Substitutions in a minibinder against UPF0201 protein APZ16_06215

A helical glutamine sits at the centre of this site, with two valines and a phenylalanine beside it and loops on either flank. The target is UPF0201 protein APZ16_06215 from Candidatus Hadarchaeia, possibly one domain of it, and a 76-residue minibinder meets it with helices 1 and 2. All structures and binding effects here are computed, and none is measured.

Target sequence: MVLKLRVEAEVRPTESREKVEAAVKRIFPTLNLELVGQRLVGEASDVGALSQFHRLLRQQAILDTARSVLLANKRGNATHFMLNKQVAFVGRISFTEGESPLGPISVSLEAPNIDLLIDYLAPKTREGKPIVEIEPQALQD

Starting binder: SSVEILRKFYDRLYDELAELNEEEGLSYEDLQLFSRVMDGGGEEKIEKVKNKRFREFTARSYSELQEIEREIRENQ

Co-folded model of the target and the binder:
């Protein structure tokens, strides 16, 4: 599966680049971020770039919420979501739907089989536990 | 300048949040309440923060932000 991950975060004049970059890298530690205008941008095509995000969703027990967000924003072979920067800075995930004073971390995912990718990240659960866990190798093969 | 004052505020906020989380192990629910308060979603949510130190931090941070923003409006 060919994955396209794109992460963007504005560096507001009231923020330091260092802090915004750290917030993004706490969730996506393998991304190389470049400043394009006032926006940090990172892209990746390997499933390993999602490894920390995948882990955090389980550690925080928010698979149902994540699944709902990913499915709600699905369009064609893509989906997207937004994260709170301040919560990301401390290595945690909080989904946001609206503009905040500092702006969000915006994440876009595209894959030929977006449903499989969503099932990998945020599978259906029973009593808070995944019914089926998809191995990351199944996404790359 | 007003941008510099806010920048110093947010830089300190990020650092103090990280330090407090390291010391207290803040819950997901408390962090969500913090984010809603700081995004302007209602100061009444401060009282719902369960961790006492974090509740006090959230209240102080919100109050400081409101004072900074008020002074900026009054001096422009």
């Amino acid at each position: 599966m060919v994955l396209k991950l794109r992460v963007e975060a504005e560096v507001r004049p009231t923020e330091s680049r260092e802090k915004v970059e750290a917030a993004v890298k706490r969730i996506f530690p393998t991304l190389n971020l470049e400043l394009v205008g006032q926006r940090l941008v990172g892209e990746a095509s390997d499933v390993g770039a999602l490894s920390q995000f995948h882990r955090l969703l389980r550690q925080q027990a928010i698979l149902d919420t994540a699944r709902s967000v990913l499915l709600a924003n699905k369009r064609g072979n893509a989906t997207h979501f937004m994260l709170n920067k301040q919560v990301a800075f401390v290595g945690r995930i909080s989904f946001t739907e609206g503009e905040s004073p500092l702006g969000p971390i915006s994440v876009s995912l595209e894959a030929p089989n977006i449903d499989l990718l969503i099932d990998y990240l945020a599978p259906k659960t029973r009593e808070g536990k995944p019914i089926v866990e998809i191995e990351p190798q199944a996404l790359q093969d | 300048s007003s941008v510099e004052i806010l920048r110093k505020f947010y830089d300190r906020l990020y650092d103090e949040l990280a330090e407090l989380n390291e010391e207290e192990g803040l819950s997901y629910e408390d962090l969500q309440l913090f984010s809603r308060v700081m995004d302007g979603g209602g100061e009444e949510k401060i009282e719902k923060v369960k961790n006492k130190r974090f509740r006090e931090f959230t209240a102080r941070s919100y109050s400081e932000l409101q004072e900074i923003e008020r002074e900026i409006r009054e001096n422009q």

Every substitution is in the binder, and each step builds on the running best, initially the starting design.

Step 1. Leu26Tyr changes a loop residue that grazes target Arg92, and Phe34Ser removes a helix 2 ring resting on target Gln86. Benchmarked against the running best, the variant ranks far lower for predicted binding and is dropped. Tyr26 still only grazes Arg92, while Ser34 has no lasting contact. The missing ring is a plausible cause, though the pair cannot be separated.

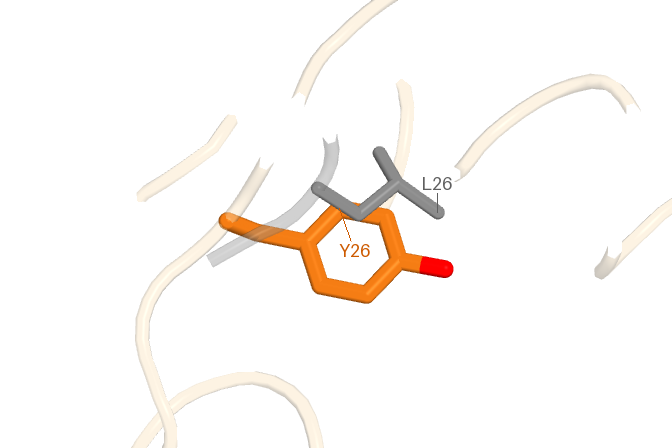
Leu26Tyr, with no target residue near enough to draw; close-ups show the old side chain gray, the new one orange and target residues blue. Dashes in these pictures mark polar contacts in a single prediction; the discussion ignores those that don't recur across predictions.

Step 2. Leu17Trp enlarges a helix 1 residue packed against target Gln86 and Val90, and Met38Leu changes one that skims target Gln86 and Pro101. The pair is flagged as probably much looser than the running best. Trp17 trades Val90 for target Val87, Leu38 remains marginal, and binder Gln32 gains a hydrogen bond to target Ser94. The indole may fit poorly where leucine sat.

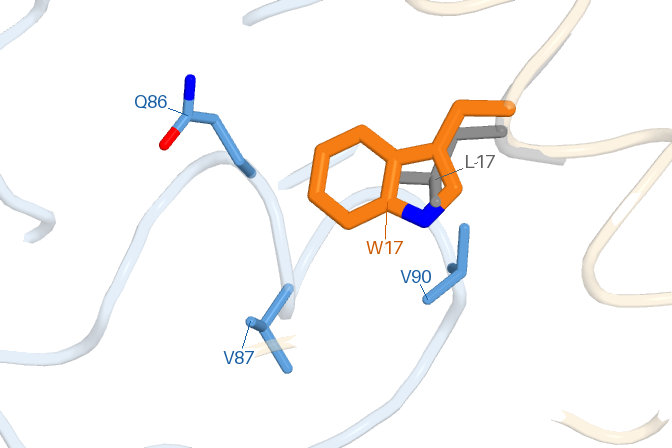
Leu17Trp with target Gln86, Val87 and Val90.

Step 3. Val3Ile alters the contact with target Pro13, and Asp15Pro replaces a salt-bridge partner of target Lys19. When both are applied, predicted binding weakens. Ile3 keeps Pro13, but Pro15 only brushes target Lys19 and Phe89, and binder Ala18 leaves Phe89. Proline removes the charge and tends to distort a helix, which may outweigh new helix 2 contacts with target Ile93, Ser94 and Phe95.

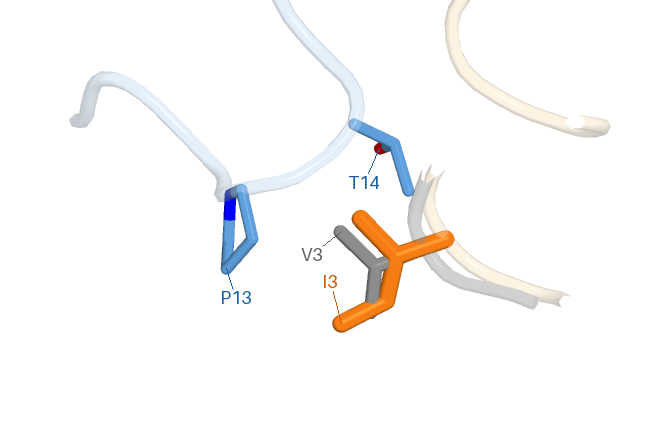
Val3Ile with target Pro13 and Thr14.

Step 4. Val3Ile and Leu6Phe change residues lying on target Pro13 and Thr14, respectively. Tyr14Phe changes one that hydrogen-bonds to target Glu15 and packs against Lys19, Gln86 and Phe89, while Leu17Asn changes the contact with target Gln86 and Val90. Carrying all four, the binder is expected to attach less firmly. Ile3 and Phe6 keep their partners, and Phe14 loses the hydrogen bond but adds target Lys85 and Leu102. Asn17 hardly reaches its neighbours, so lost nonpolar packing may contribute.

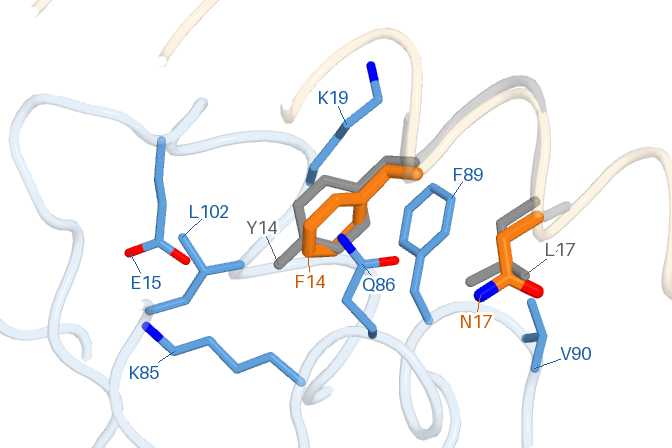
Tyr14Phe and Leu17Asn amid target residues including Glu15, Gln86, Phe89 and Val90.

Step 5. Tyr14Phe is now combined with Arg7Ala, Tyr10Phe and Ala18Ser. Arg7 lies against target Thr14 and Ser16, Tyr10 against target Leu102, and Ala18 against target Phe89. Predicted binding drops. Ala7 retains only Thr14, Phe10 adds target Pro101, Ser18 stays on Phe89, and Phe14 behaves as in step 4. The broader aromatic packing may not repay the polar groups removed, but no single cause stands out.

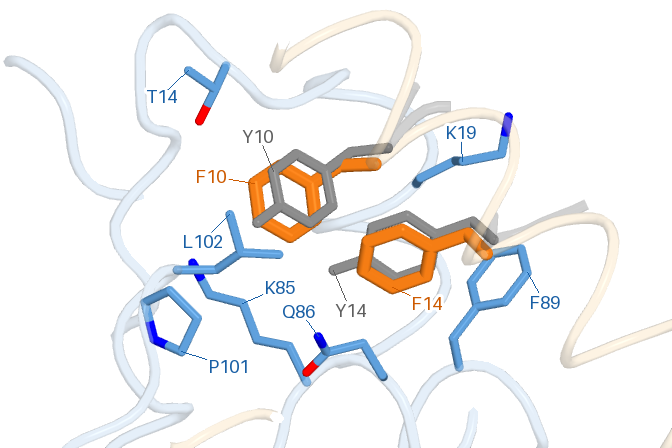
Tyr14Phe and Tyr10Phe with target residues including Gln86, Phe89, Pro101 and Leu102.

Step 6. Leu6Ser, Asp11Gln, Leu31Ile and Asp39Ile span both helices. Leu6 rests on target Thr14 and Asp11 hydrogen-bonds to target Ser16; Leu31 covers target Val87, Val90 and Arg92, and Asp39 meets target Ser100 and Pro101. Against the running best, this variant ranks far lower for computed binding. It has no reliable modelled placement, so contacts cannot explain the loss.

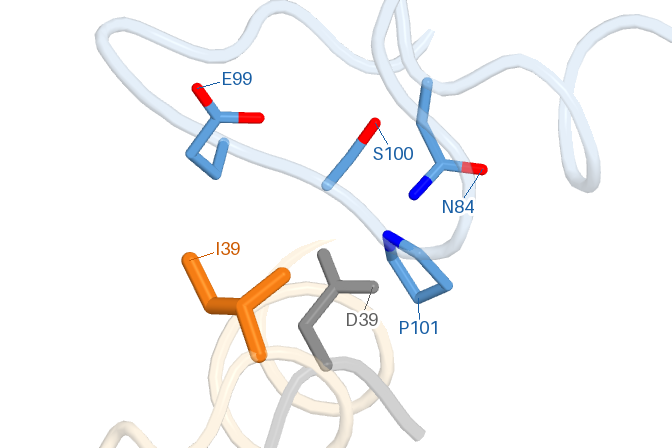
Asp39Ile with target Asn84, Glu99, Ser100 and Pro101.

Step 7. Tyr14His, Ala18Ser, Phe34Ile and Met38Lys change residues gathered around target Gln86 and Phe89. The set is predicted to be much looser than the running best. His14 keeps only Phe89, Ser18 makes glancing contacts, and Ile34 loses touch with the target. Lys38 reaches target Ser100 and Pro101, but binder Leu17 leaves Gln86 and binder Asp39 leaves Ser100. Thinner packing around Gln86 is a likely contributor.

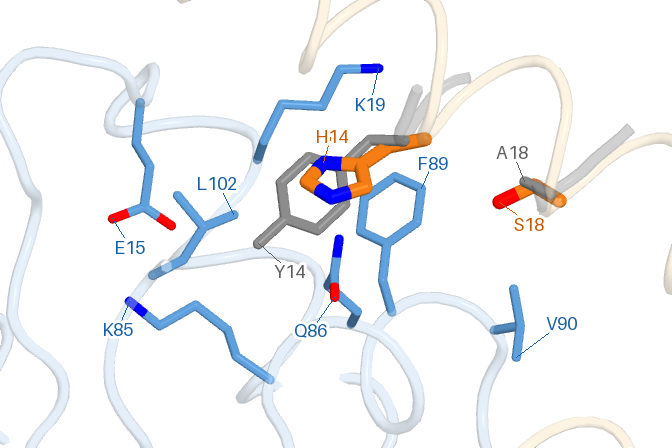
Tyr14His and Ala18Ser with target residues including Lys19, Gln86, Phe89 and Val90.

Step 8. Tyr14Glu alone replaces the ring that hydrogen-bonds to target Glu15 and lies against Lys19, Gln86 and Phe89. With it applied, the model indicates that binding should strengthen greatly, and this becomes the running best. Glu14 packs on Gln86 and Phe89. Elsewhere, binder Asp11 gains a backbone hydrogen bond with target Lys19, binder Tyr28 reaches target Ile93, and binder Gln32 bonds to target Ser94, while Ala18 leaves Phe89. A flexible acid may suit the neighbourhood of target Lys19 and Lys85 better than a ring and let the helices reseat, although Glu14 gains no salt bridge here.

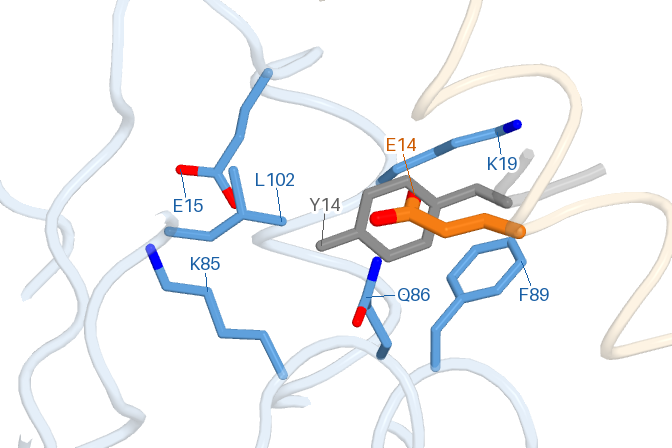
Tyr14Glu with target Glu15, Lys19, Lys85, Gln86, Phe89 and Leu102.

Step 9. Asn21Asp charges a helix 1 residue lying on target Val90, and Phe34Ile replaces a ring that now just skims target Gln86. Carrying these, the binder is predicted to attach much less firmly. Asp21 forms a salt bridge with target Arg92, but Ile34 makes no stable contact, binder Glu14 leaves Gln86, and binder Leu31 slides from target Val87 to Val90. Phe34 may support its neighbours, though the new charge could also be responsible.

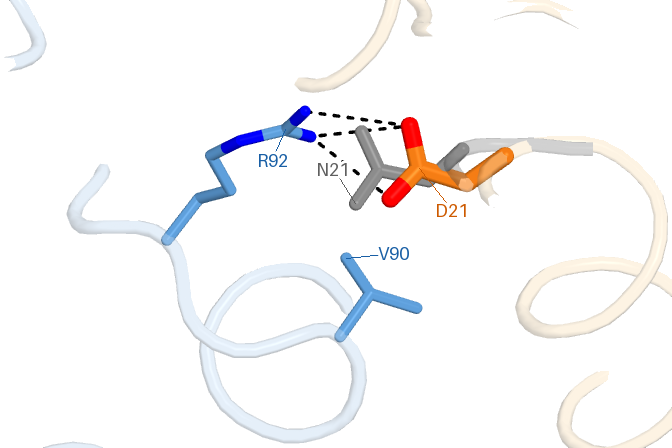
Asn21Asp with target Val90 and Arg92.

Step 10. Arg7Val replaces a residue that now hydrogen-bonds to the backbone of target Pro13 and Glu15. Asp11Gln neutralises one that holds target Lys19 through packing, a backbone hydrogen bond and a salt bridge. Computed binding falls sharply. Val7 keeps only target Thr14, Gln11 scarcely meets Lys19, and binder Val3 leaves Pro13. Binder Glu14 pairs with Lys19 but leaves target Gln86, apparently a poor exchange for the polar anchors of helix 1.

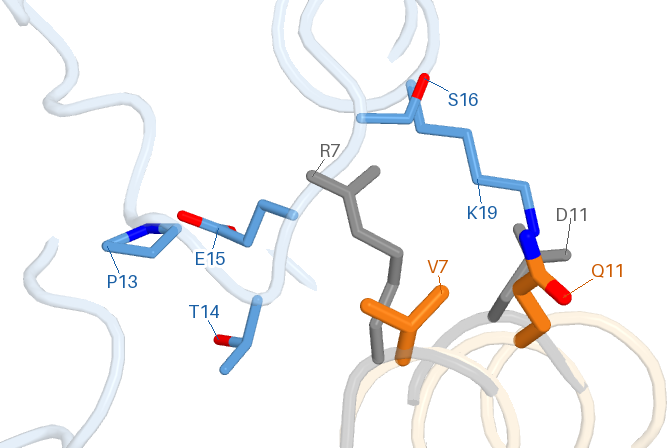
Arg7Val and Asp11Gln with target Pro13, Thr14, Glu15, Ser16 and Lys19.

Step 11. Ser35Val changes a helix 2 residue against target Asn84, and Gly42Asp changes a loop residue with no regular target contact. Compared with the running best, the variant ranks higher for predicted binding, and both substitutions are kept. Val35 stays on Asn84, and binder Asp39 gains a hydrogen bond to it, while binder Arg36 loses one to the backbone of target Phe95. Valine may fill the space more snugly, but Asp42, still without contact, could help indirectly.

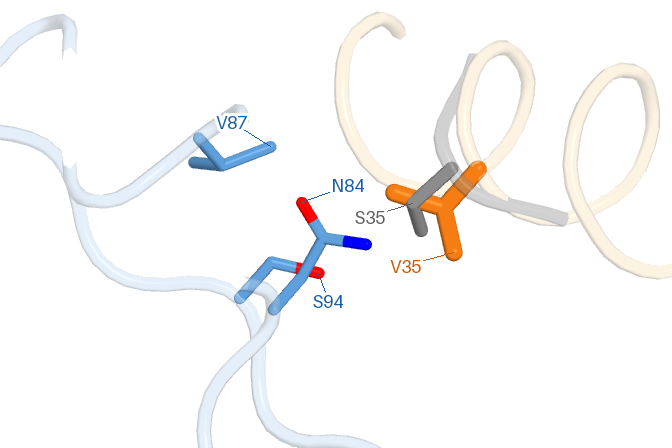
Ser35Val with target Asn84, Val87 and Ser94.

Step 12. Val35Trp alone enlarges that contact with target Asn84. It is expected to be far looser than the running best. Trp35 retains Asn84, reaches target Thr96 and hydrogen-bonds to target Ser94, and binder Tyr28 and Gln32 also add contacts. These gains do not explain the outcome; perhaps the indole is too bulky for helix 2 to seat comfortably.

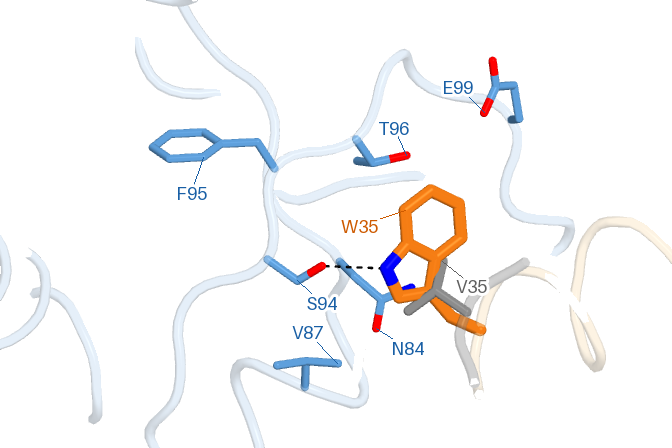
Val35Trp with target residues including Asn84, Ser94 and Thr96.

Step 13. Leu17Val alone shortens the side chain lying against target Gln86 and Val90. When it is applied, predicted binding weakens greatly. Val17 only grazes Val90, binder Glu14 leaves Gln86, and binder Leu31 shifts from target Val87 to Val90. Together with the tryptophan and asparagine variants, this suggests a need for leucine's particular reach and nonpolar shape.

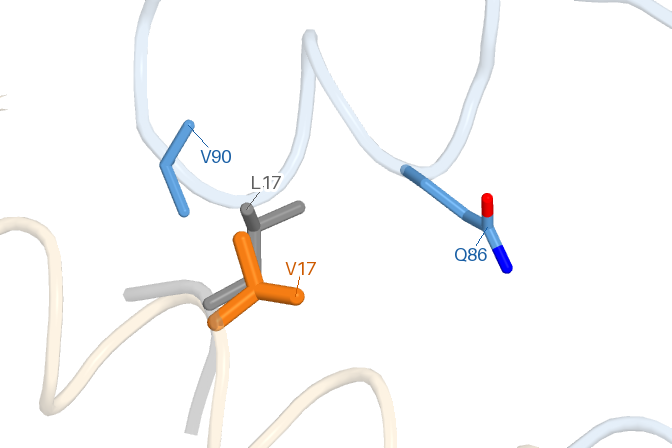
Leu17Val with target Gln86 and Val90.

Step 14. Ala18Glu puts an acid in place of a small helix 1 residue now touching target Val90. Carrying it, the binder is expected to attach about as firmly, and the running best is unchanged. Glu18 packs on target Phe89 and Val90 and forms a salt bridge with target Arg26. The cost of ordering and dehydrating a flexible side chain may cancel these gains.

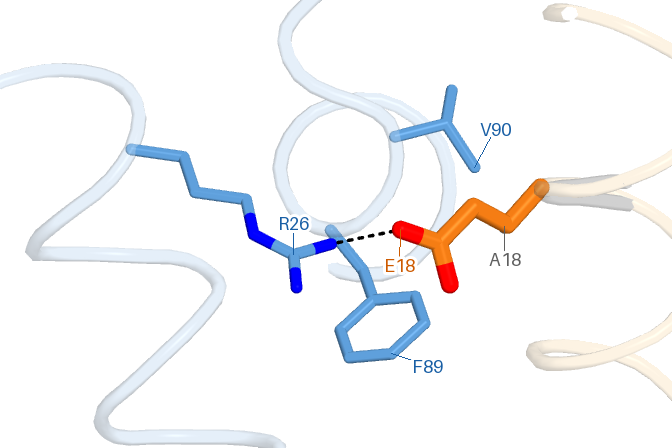
Ala18Glu with target Arg26, Phe89 and Val90.

Step 15. Leu13Trp enlarges a helix 1 residue that brushes target Gln86, and Asp15Phe replaces a salt-bridge partner of target Lys19. Modelled binding drops steeply. Trp13 packs on Gln86, but Phe15 finds no steady partner and binder Asp11 stops packing on Lys19, although binder Glu14 pairs with it. As in step 3, losing Asp15 may matter; the added bulk of Trp13 is another candidate.

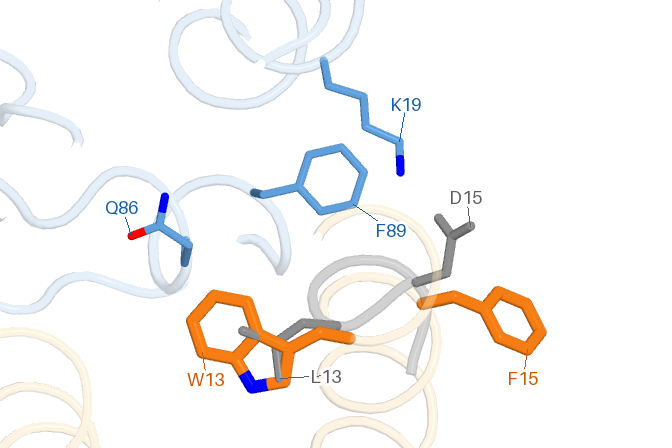
Leu13Trp and Asp15Phe with target Lys19, Gln86 and Phe89.

Step 16. Asn21Gln lengthens a residue that rests on target Val90 and hydrogen-bonds to target Arg92. Lys8Glu in helix 1, Gly40Leu in helix 2 and Phe54Leu in helix 4 change residues without steady target contacts. Benchmarked against the running best, the variant ranks higher for predicted binding, and all four are carried forward. Gln21 packs on both Val90 and Arg92, and Leu40 reaches target Glu99, while binder Leu17 leaves target Gln86. Glu8 and Leu54 remain out of contact. The added packing may help, as may replacing a helical glycine, but no substitution is isolated.

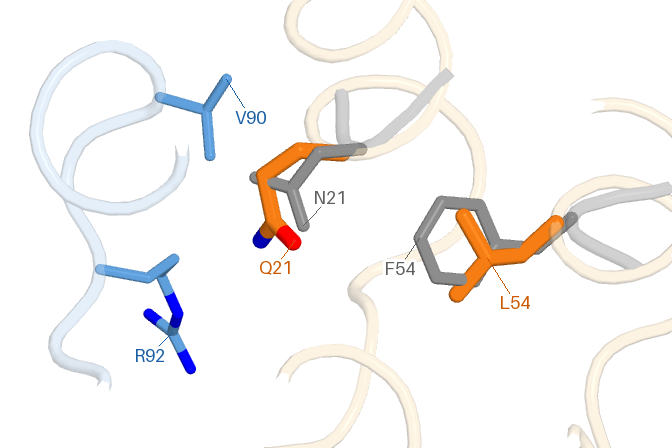
Asn21Gln and Phe54Leu, with target Val90 and Arg92.

Step 17. Tyr10Asp replaces the ring on target Leu102, and Val35Ala trims the contact with target Asn84. The pair is flagged as probably far looser than the running best. No dependable pose emerges, so the new contacts are unknown. Both substitutions remove packing surface, and one puts a charge where a leucine was the partner, which may account for the loss.

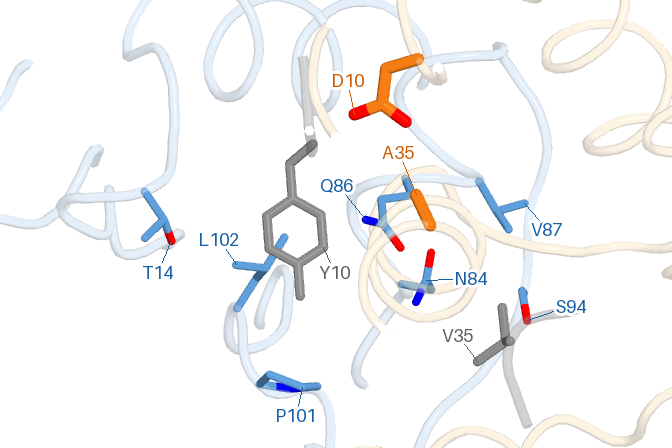
Val35Ala and Tyr10Asp, overlaid on the earlier design's pose, with target residues including Asn84 and Leu102.

Step 18. Leu13Phe changes a light contact with target Gln86, while Leu17Val and Ala18Gln change two contacts with target Val90. Asp39Tyr replaces a residue that hydrogen-bonds to target Asn84 and Ser100. With these applied, predicted binding weakens greatly. Phe13 loses contact, Val17 hardly meets Val90, and Gln18 bonds to target Arg26. Tyr39 trades its hydrogen bonds for packing on target Gln86, Pro101 and Leu102, while binder Tyr10 leaves Leu102 and binder Glu14 leaves Gln86. Leu17Val was costly alone, so the others cannot be judged separately.

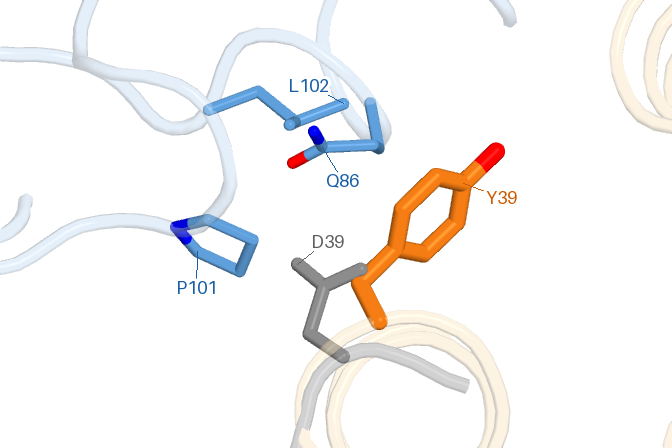
Asp39Tyr with target Gln86, Pro101 and Leu102, the old binder overlaid on the new pose.

The overall best is the step 16 design, carrying Lys8Glu, Tyr14Glu, Asn21Gln, Ser35Val, Asp39's neighbour Gly40Leu, Gly42Asp and Phe54Leu. Its predicted binding is far better than the start's, and its interface is modelled with confidence.

Final binder: SSVEILREFYDRLEDELAELQEEEGLSYEDLQLFVRVMDLGDEEKIEKVKNKRLREFTARSYSELQEIEREIRENQ

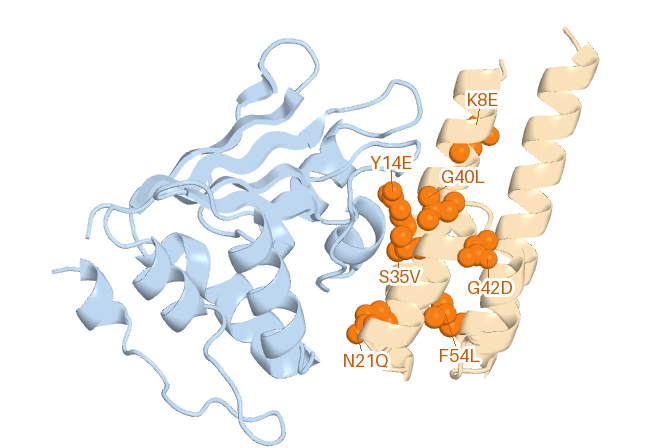
The final complex, target pale blue and binder pale orange, with side chains that differ from the start as orange spheres.

On binder helix 1, the predictions favor glutamate over tyrosine at position 14, against target Gln86 and Phe89, even with the like charge of target Glu15 nearby. They favor leucine at 17, against target Val90. Single substitutions support both choices. Combined changes suggest keeping Arg7 for the backbone of target Pro13, acids at 11 and 15 for target Lys19, and a ring at 10 for target Leu102. Gln21 suits target Val90 and Arg92, and position 18 accepts alanine or glutamate.

On helix 2, the predictions favor a modest side chain such as valine at 35, against target Asn84, and Asp39 for hydrogen bonds to target Asn84 and Ser100. Tyr28 lies on the nonpolar patch around target Ile62, Ile93 and Phe95, Leu31 meets target Val87 and Arg92, and Gln32 bonds to target Ser94, though none of these three is tested alone. Phe34 appears worth keeping despite little direct contact.

The predictions most clearly disfavor tryptophan at 35 and valine at 17, and less directly proline within helix 1 or changes that pull Glu14 off target Gln86. Extra contacts and salt bridges do not reliably improve computed binding at this site, where the fit of each side chain seems to matter more.